Designing a minibinder for the copper chaperone PCu(A)C

The target is PCu(A)C, a copper chaperone from Erythrobacteraceae. Its site combines strands bearing methionines and aromatic residues with neighbouring loops.

Target sequence: MNFARFAGLALLAAALPLAGCTGGNAPSETSADKSETGLEVTDARLVLPAVSGNPGAVYFNVENKGDRNVAIRSASVKGASSAMMHEMAEWDGEMVMGEMGPPMLQPGDKVSFEPGGKHVMAFDLDSSLVAGGKTELTLTIAGGKSVTAEADIKGPGDER

The 63-residue binder meets this site with two helices.

Starting sequence: MTEEERLARIADLRRRLRETKAYLRRVKRRLRAAGGTDPTIIDEKVQTIFQIFAVLMMLAKVL

Modelled complex:
Amino acid sequence: MNFARFAGLALLAAALPLAGCTGGNAPSETSADKSETGLEVTDARLVLPAVSGNPGAVYFNVENKGDRNVAIRSASVKGASSAMMHEMAEWDGEMVMGEMGPPMLQPGDKVSFEPGGKHVMAFDLDSSLVAGGKTELTLTIAGGKSVTAEADIKGPGDER
Amino acid sequence: MTEEERLARIADLRRRLRETKAYLRRVKRRLRAAGGTDPTIIDEKVQTIFQIFAVLMMLAKVL
């Protein structure tokens, strides 16, 4: 029964607040990558194609909560061999689809990727991607930093 | 890519296009039956038109 004499714990408590403020500590720098983008991704989902072998579509919302302009250069989806950002547009009275340039977000800007507008086209989907499952969307910004968000996998007709 | 592989790719993409167009017809029928304004079915229609464009793009690269 040695419950007394815990003087060493008091020294550790005092050192812990100071150690948390030191920049010389080599903490995991990988955790800072998400905060450096300033982007927050919400409502991410991959909608599977109705016909096997066709590409899927990823929809999401993104907000620049940082204090710098950010351009989204590319997107990727775990379980897809490649992905591209596209936009549906009206041209000469018809709906057409084309590859879009990198969207630019000023501080506070919000961009929505929704059916009938912007989307990420995901190619060669792995068969393990099934409705009700999850995957990951990664957005890479100019400068090479990235943000990753969990995406729900939806069947055709469940785009919401 | 060999000529045989190219022809097989074209045949596969043409099959996907047929099947995707058939699916679009079913979505359009469901949309009409629901009164033409159901936002979930409209999104499914738009997504299916999207798949048609995607298959057409892939065909253009192989033809």

All structures and outcomes here come from computation, and none has been checked by experiment. Each mutant is compared with the parent sequence, the best design so far, and replaces it only by outperforming it. Mutations are always in the binder.

What does Arg16→Leu do in the first helix?

Prediction: The mutant is expected to be a weaker binder. Arg16 lies against target Val51 and Gly53 and hydrogen-bonds to the Gly53 backbone. Leucine touches target Gly53 and Asn54, but its hydrocarbon side chain cannot supply that bond, a likely reason for the decline.

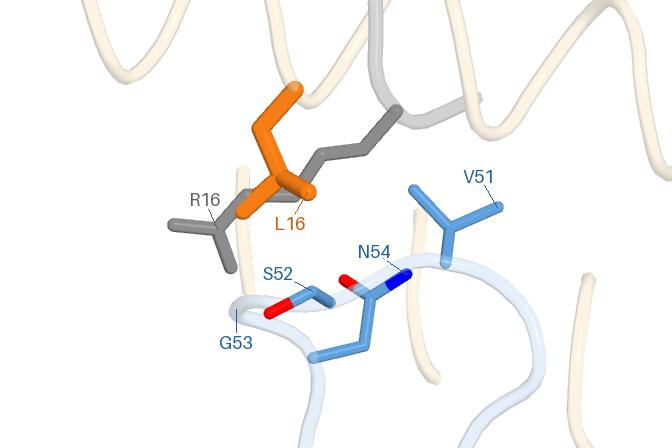
Arg16→Leu beside target Val51 to Asn54, with the old side chain gray, the new one orange and target residues blue. In every panel, a dashed line is a polar contact in that particular model; some don't hold up in repeat predictions, and the text doesn't count them.

How does Arg16→Phe + Glu44→Gln + Phe53→Leu fare?

Prediction: It underperforms badly in silico, with no reliable binding pose. The mutations remove the arginine's hydrogen-bonding group and alter second-helix contacts with target Gly157 and the hydrophobic patch of Met88, Met95, Val96 and Met97. Their separate effects are unknown.

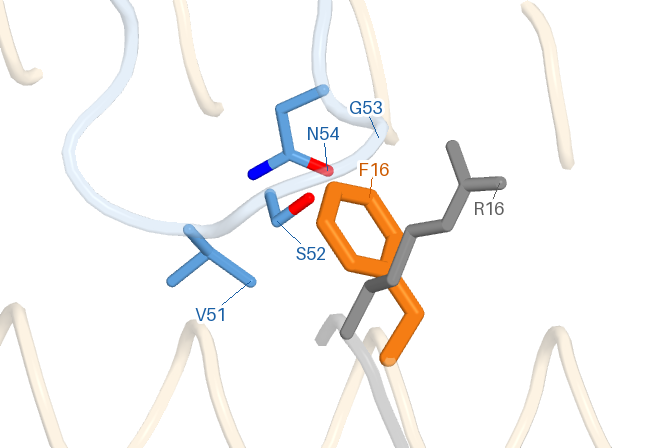
Arg16→Phe near target Val51 to Asn54, overlaid on the parent's pose.

What follows from Asp43→His in the second helix?

Prediction: A weaker binder is expected. Histidine keeps the aspartate's contact with target Pro115 but loses its salt bridge to target Arg160, suggesting that the negative charge matters. Binder Phe53 also loses much of its contact with the methionine patch.

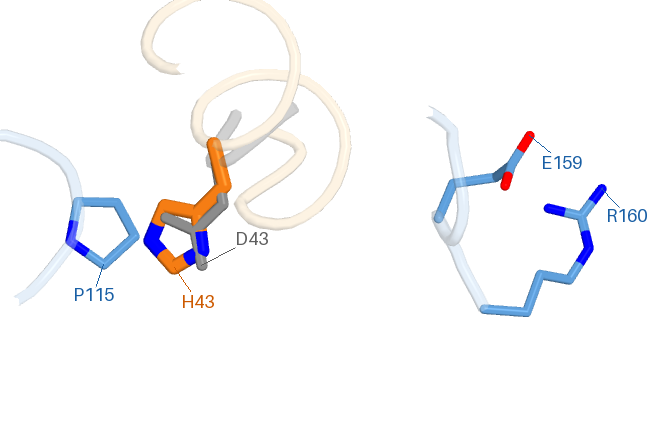
Asp43→His with target Pro115, Glu159 and Arg160.

What is the effect of Thr40→Arg?

Prediction: The mutant performs about like the parent sequence in silico and is set aside. Thr40 only grazes target Gly157 and Arg160, and arginine finds no lasting partner, so little seems lost or gained.

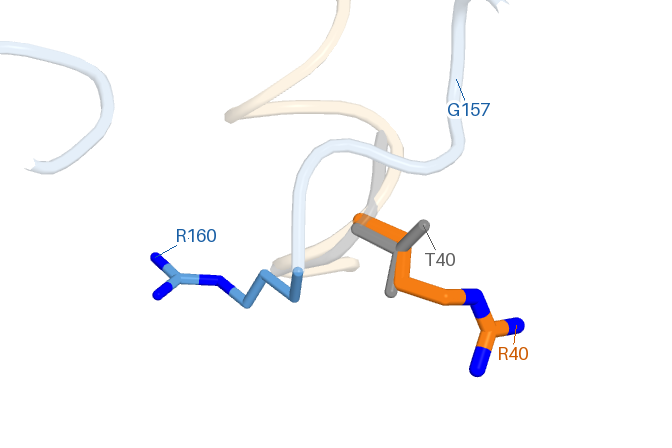
Thr40→Arg near target Gly157 and Arg160.

How does Arg16→Phe + Tyr23→Glu + Gln47→Arg compare?

Prediction: It is expected to be a much weaker binder, and no dependable pose emerges. In the parent sequence, Arg16 and Tyr23 hold the target loop at Gly53 and Ala50, while Gln47 hydrogen-bonds to target Tyr59. Disturbing both helices together may leave too little to anchor the binder.

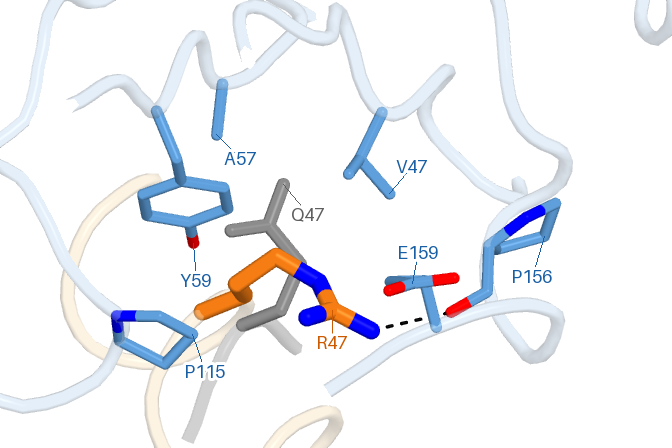
Gln47→Arg among target Val47, Ala57, Tyr59, Pro115, Pro156 and Glu159.

What happens with Arg16→Met?

Prediction: This mutant underperforms in silico. Like leucine, methionine touches target Gly53 and Asn54 without the backbone hydrogen bond. Contacts elsewhere are both gained and lost, but a long, flexible side chain alone apparently cannot replace arginine.

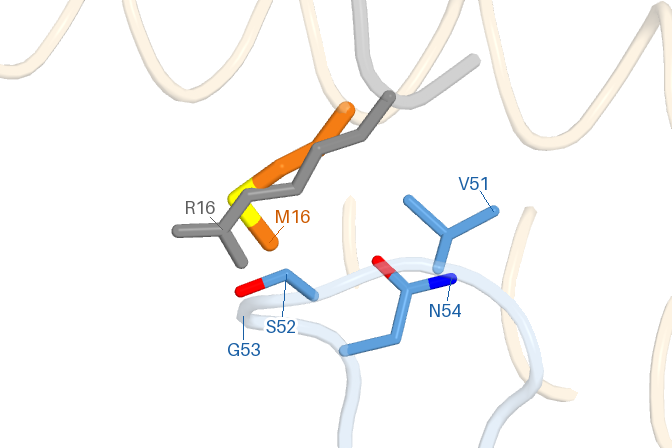
Arg16→Met beside target Val51 to Asn54.

Where does Thr20→Gln + Pro39→Ala + Gln47→Lys leave the design?

Prediction: It is expected to be a far weaker binder, with no settled placement. The original residues hydrogen-bond to target Asn54, Arg160 and Tyr59 respectively, Pro39 through its backbone. A positive charge at binder position 47 again accompanies a steep decline, though it is never tested alone.

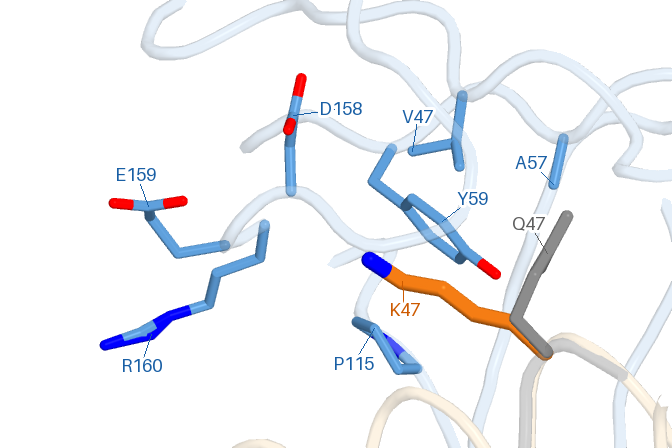
Gln47→Lys among target Val47, Ala57, Tyr59, Pro115 and Asp158 to Arg160.

What comes of Glu19→Trp + Asp43→Tyr + Glu44→Leu?

Prediction: The mutant underperforms severely in silico and has no trustworthy pose. Three acidic residues, touching target Val51, Arg160 and Gly157, become bulky or hydrophobic. Losing the Asp43 salt bridge probably contributes, and crowding may add to it.

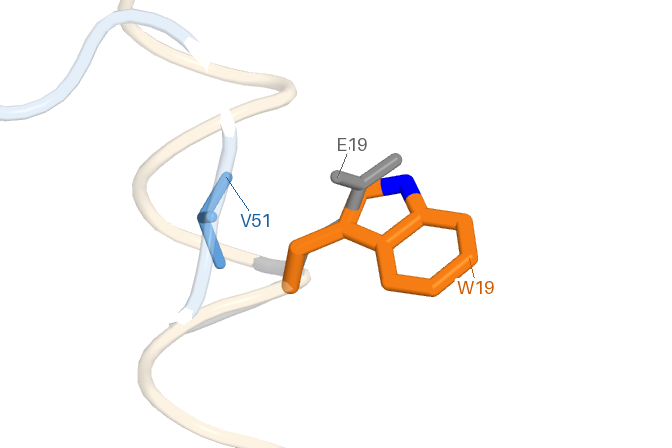
Glu19→Trp near target Val51, overlaid on the parent's pose.

What does Gln47→His do?

Prediction: The mutant is expected to be a stronger binder and becomes the parent sequence. Glutamine's hydrogen bond to target Tyr59 gives way to one with the target Leu48 backbone, and the ring rests against target Val47 and Pro156. Binder Ile49, Phe50 and Gln51 also gain contacts. Histidine plausibly suits this spot by combining a flat packing surface with polar nitrogens.

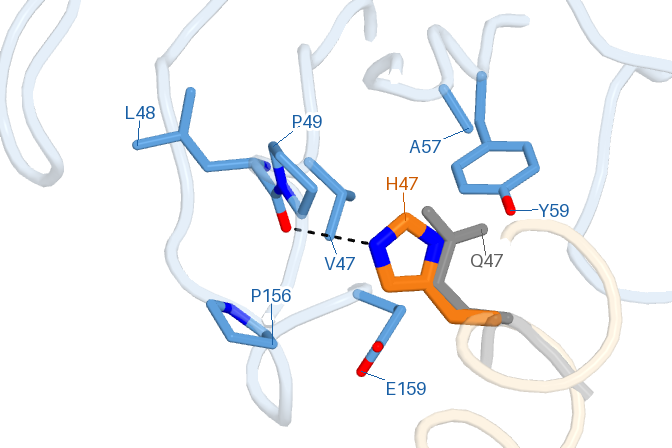
Gln47→His among target Val47, Leu48, Pro49, Ala57, Tyr59, Pro156 and Glu159.

How does Thr40→Gln + Phe50→Glu + Ala54→Phe fare?

Prediction: It outperforms the parent sequence in silico, and all three mutations are carried forward. Gln40 reaches further than threonine, hydrogen-bonding to the target Gly157 backbone. Glu50 gives up the phenylalanine's packing on target Pro55, Ala57 and Met121, but hydrogen-bonds to target Tyr59 and the Gly116 backbone. Phe54 keeps alanine's contacts with target Pro55 and Met121 and adds His86, Met97 and Phe123.

In effect, the aromatic ring moves one helical turn along, leaving a polar group near polar partners. That may explain the gain, though no single mutation can be credited.

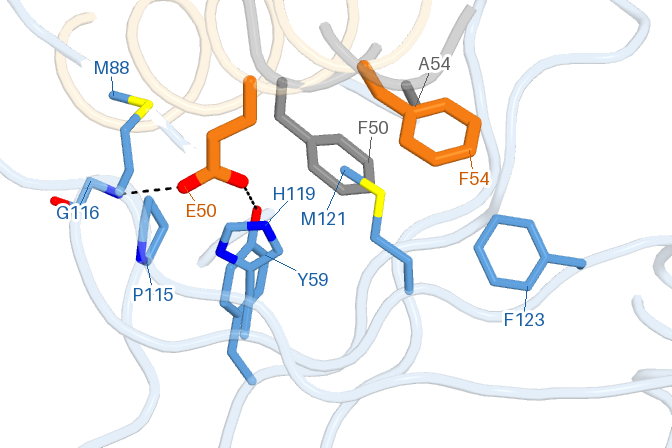
Phe50→Glu + Ala54→Phe with target Tyr59, Met88, Pro115, Gly116, His119, Met121 and Phe123.

What is the outcome of Glu44→Asn + His47→Ile + Gln51→Phe?

Prediction: A much weaker binder is expected, without a credible pose. In the current parent sequence, Glu44 touches target Gly157 and Glu159, His47 hydrogen-bonds to Glu159, and Gln51 bonds to target Asn54 and the Pro55 backbone. Isoleucine and phenylalanine side chains cannot make these bonds, which probably contributes.

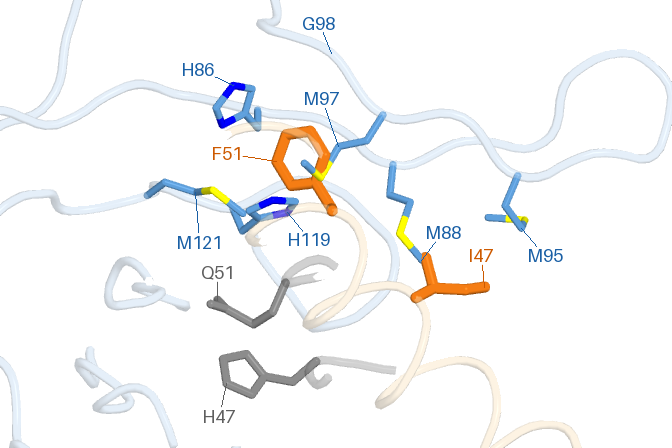
His47→Ile + Gln51→Phe overlaid on the parent's pose, with target His86, Met88, Met95, Met97, Gly98, His119 and Met121.

How does Phe53→Leu + Phe54→Leu + Val55→Glu perform?

Prediction: It underperforms by a wide margin in silico, and its placement is uncertain. Both rings covering the target's methionines shrink, and a charge replaces a valine that just brushes target Asn54. Reduced hydrophobic coverage or the new charge could be responsible.

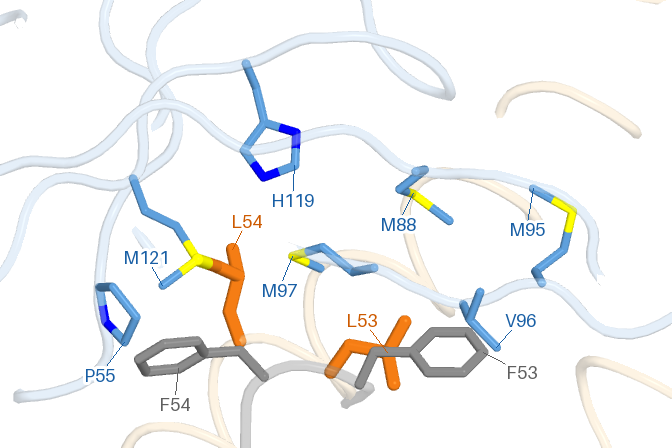
Phe54→Leu + Phe53→Leu with target Pro55, Met88, Met95, Val96, Met97, His119 and Met121.

What results from Asp43→Gly + Val46→Ile + Phe54→Tyr?

Prediction: The mutant is expected to be a weaker binder. Glycine loses the salt bridge to target Arg160 and tends to destabilize helices. Ile46 keeps valine's contact with target Pro115, while Tyr54 retains target Pro55, Met121 and Phe123 but loses His86 and Met97. Binder His47 also trades its bond to target Glu159 for one to Tyr59. Given Asp43→His, the missing salt bridge is a reasonable suspect.

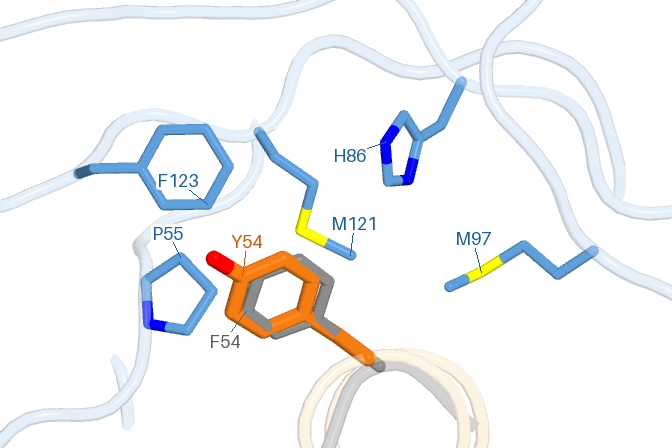
Phe54→Tyr with target Pro55, His86, Met97, Met121 and Phe123.

What does Val46→Phe + Phe53→Leu + Leu56→Lys do?

Prediction: This mutant outperforms in silico and becomes the parent sequence. Phe46 extends valine's contact with target Pro115 to Met88 and Gly116. Leu53 keeps all three target methionines that phenylalanine touched and adds Val96, while binder Ile49 regains target Met88. Position 56 has no lasting target contact before or after. Fuller packing may explain the gain, and leucine at 53, present in two poor mutants earlier, is evidently acceptable in this setting.

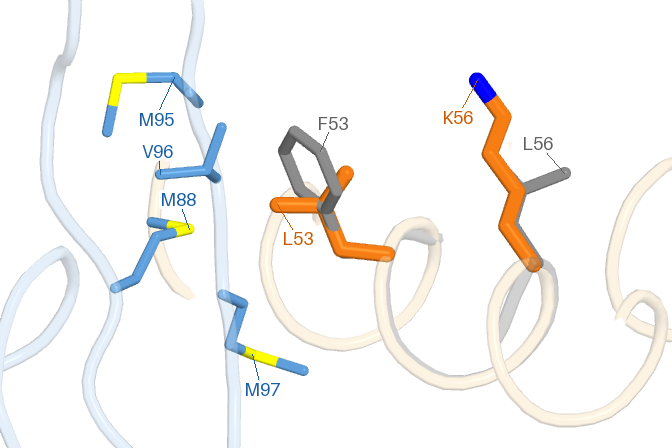
Phe53→Leu + Leu56→Lys with target Met88, Met95, Val96 and Met97.

What is the effect of Phe46→Asp?

Prediction: It is expected to bind about as well as the parent sequence, which is retained. Aspartate loses target Met88 but still touches Pro115 and Gly116. Such a large chemical change with so little effect suggests that the ring at 46 is not essential to the preceding gain.

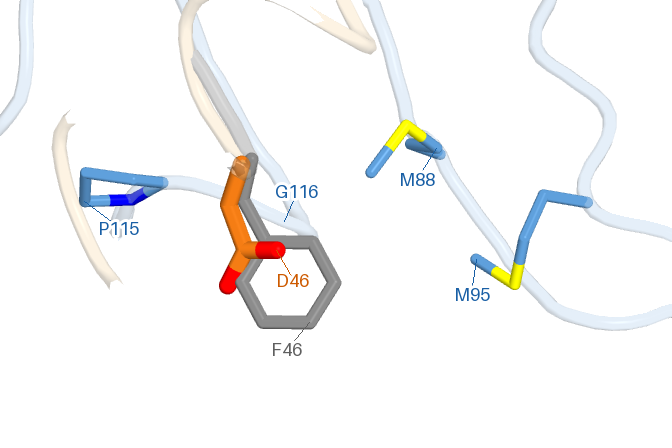
Phe46→Asp with target Met88, Met95, Pro115 and Gly116.

How does Arg16→Lys + Gln40→Asn + Phe54→Tyr compare?

Prediction: It roughly matches the parent sequence in silico and is not adopted. Lys16 stays positive and touches target Gly53, but lacks arginine's hydrogen bonds to Gly53 and Asn54. Asn40 bonds to the backbone of target Arg160 instead of Gly157, and Tyr54 again loses target Met97. These conservative swaps are tolerated together, so arginine's bonds may be dispensable when the charge remains, or offset by other changes.

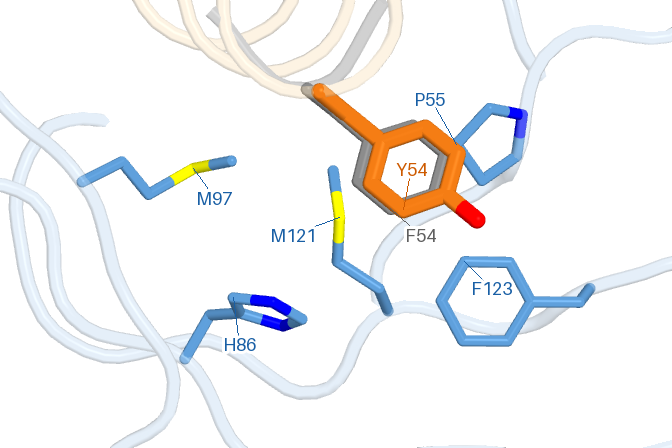
Phe54→Tyr among target Pro55, His86, Met97, Met121 and Phe123.

What happens with Arg16→Glu?

Prediction: The mutant is expected to be a far weaker binder, with no reliable pose. Arginine donates hydrogen bonds to the target's Gly53 and Asn54 loop, whereas glutamate ordinarily only accepts them and may be repelled by backbone oxygens. Alongside the leucine, methionine and lysine mutants, this suggests a preference for a positive side chain.

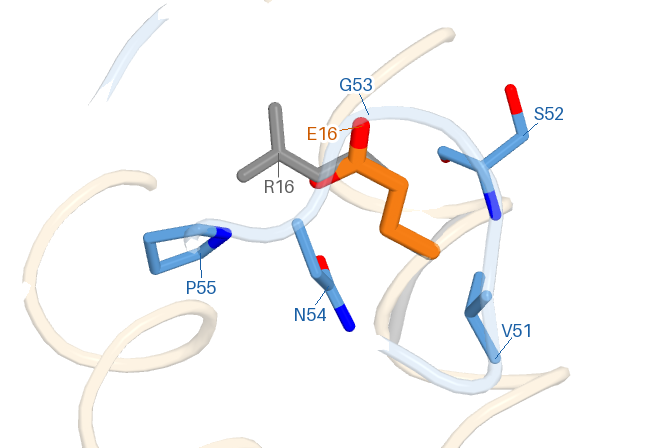
Arg16→Glu near target Val51 to Pro55, overlaid on the parent's pose.

The best design overall carries Thr40→Gln + Val46→Phe + Gln47→His + Phe50→Glu + Phe53→Leu + Ala54→Phe + Leu56→Lys. It is expected to be a much stronger binder than the starting design, and its interface is modelled with confidence.

Final sequence: MTEEERLARIADLRRRLRETKAYLRRVKRRLRAAGGTDPQIIDEKFHTIEQILFVKMMLAKVL

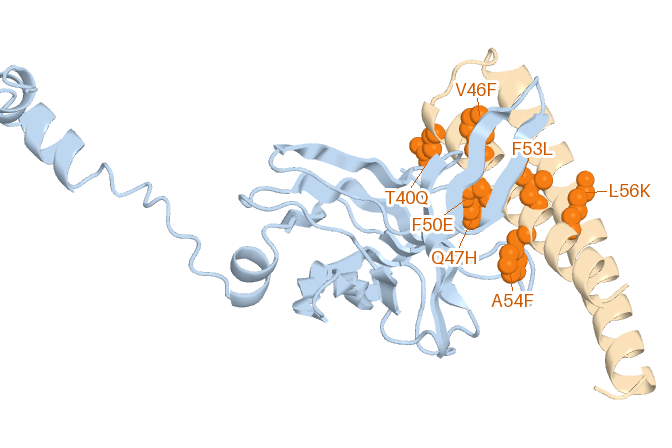
The final complex, with the target pale blue, the binder pale orange and side chains that differ from the start as orange spheres.

Against this target, the predictions favor hydrophobic packing bordered by polar anchors. Binder Ile49 and Leu53 cover the patch around target Met88 and Met95, and an aromatic ring at 54 meets target Pro55, Met121 and Phe123. The anchors are a positive residue at 16 beside target Gly53, aspartate at 43 paired with target Arg160, and histidine at 47 between target Val47, Tyr59 and Glu159. Glu50 and Gln51 add hydrogen bonds to target Tyr59 and Asn54 respectively, although neither is tested alone. Binder positions 40 and 46 appear more forgiving.

The predictions argue against hydrophobic or acidic residues at 16 and against losing the acid at 43. Less certainly, because the evidence comes from combined mutations, they discourage arginine or lysine at 47, hydrophobic replacements at 47 and 51 together, and shrinking both 53 and 54 beside a new charge at 55.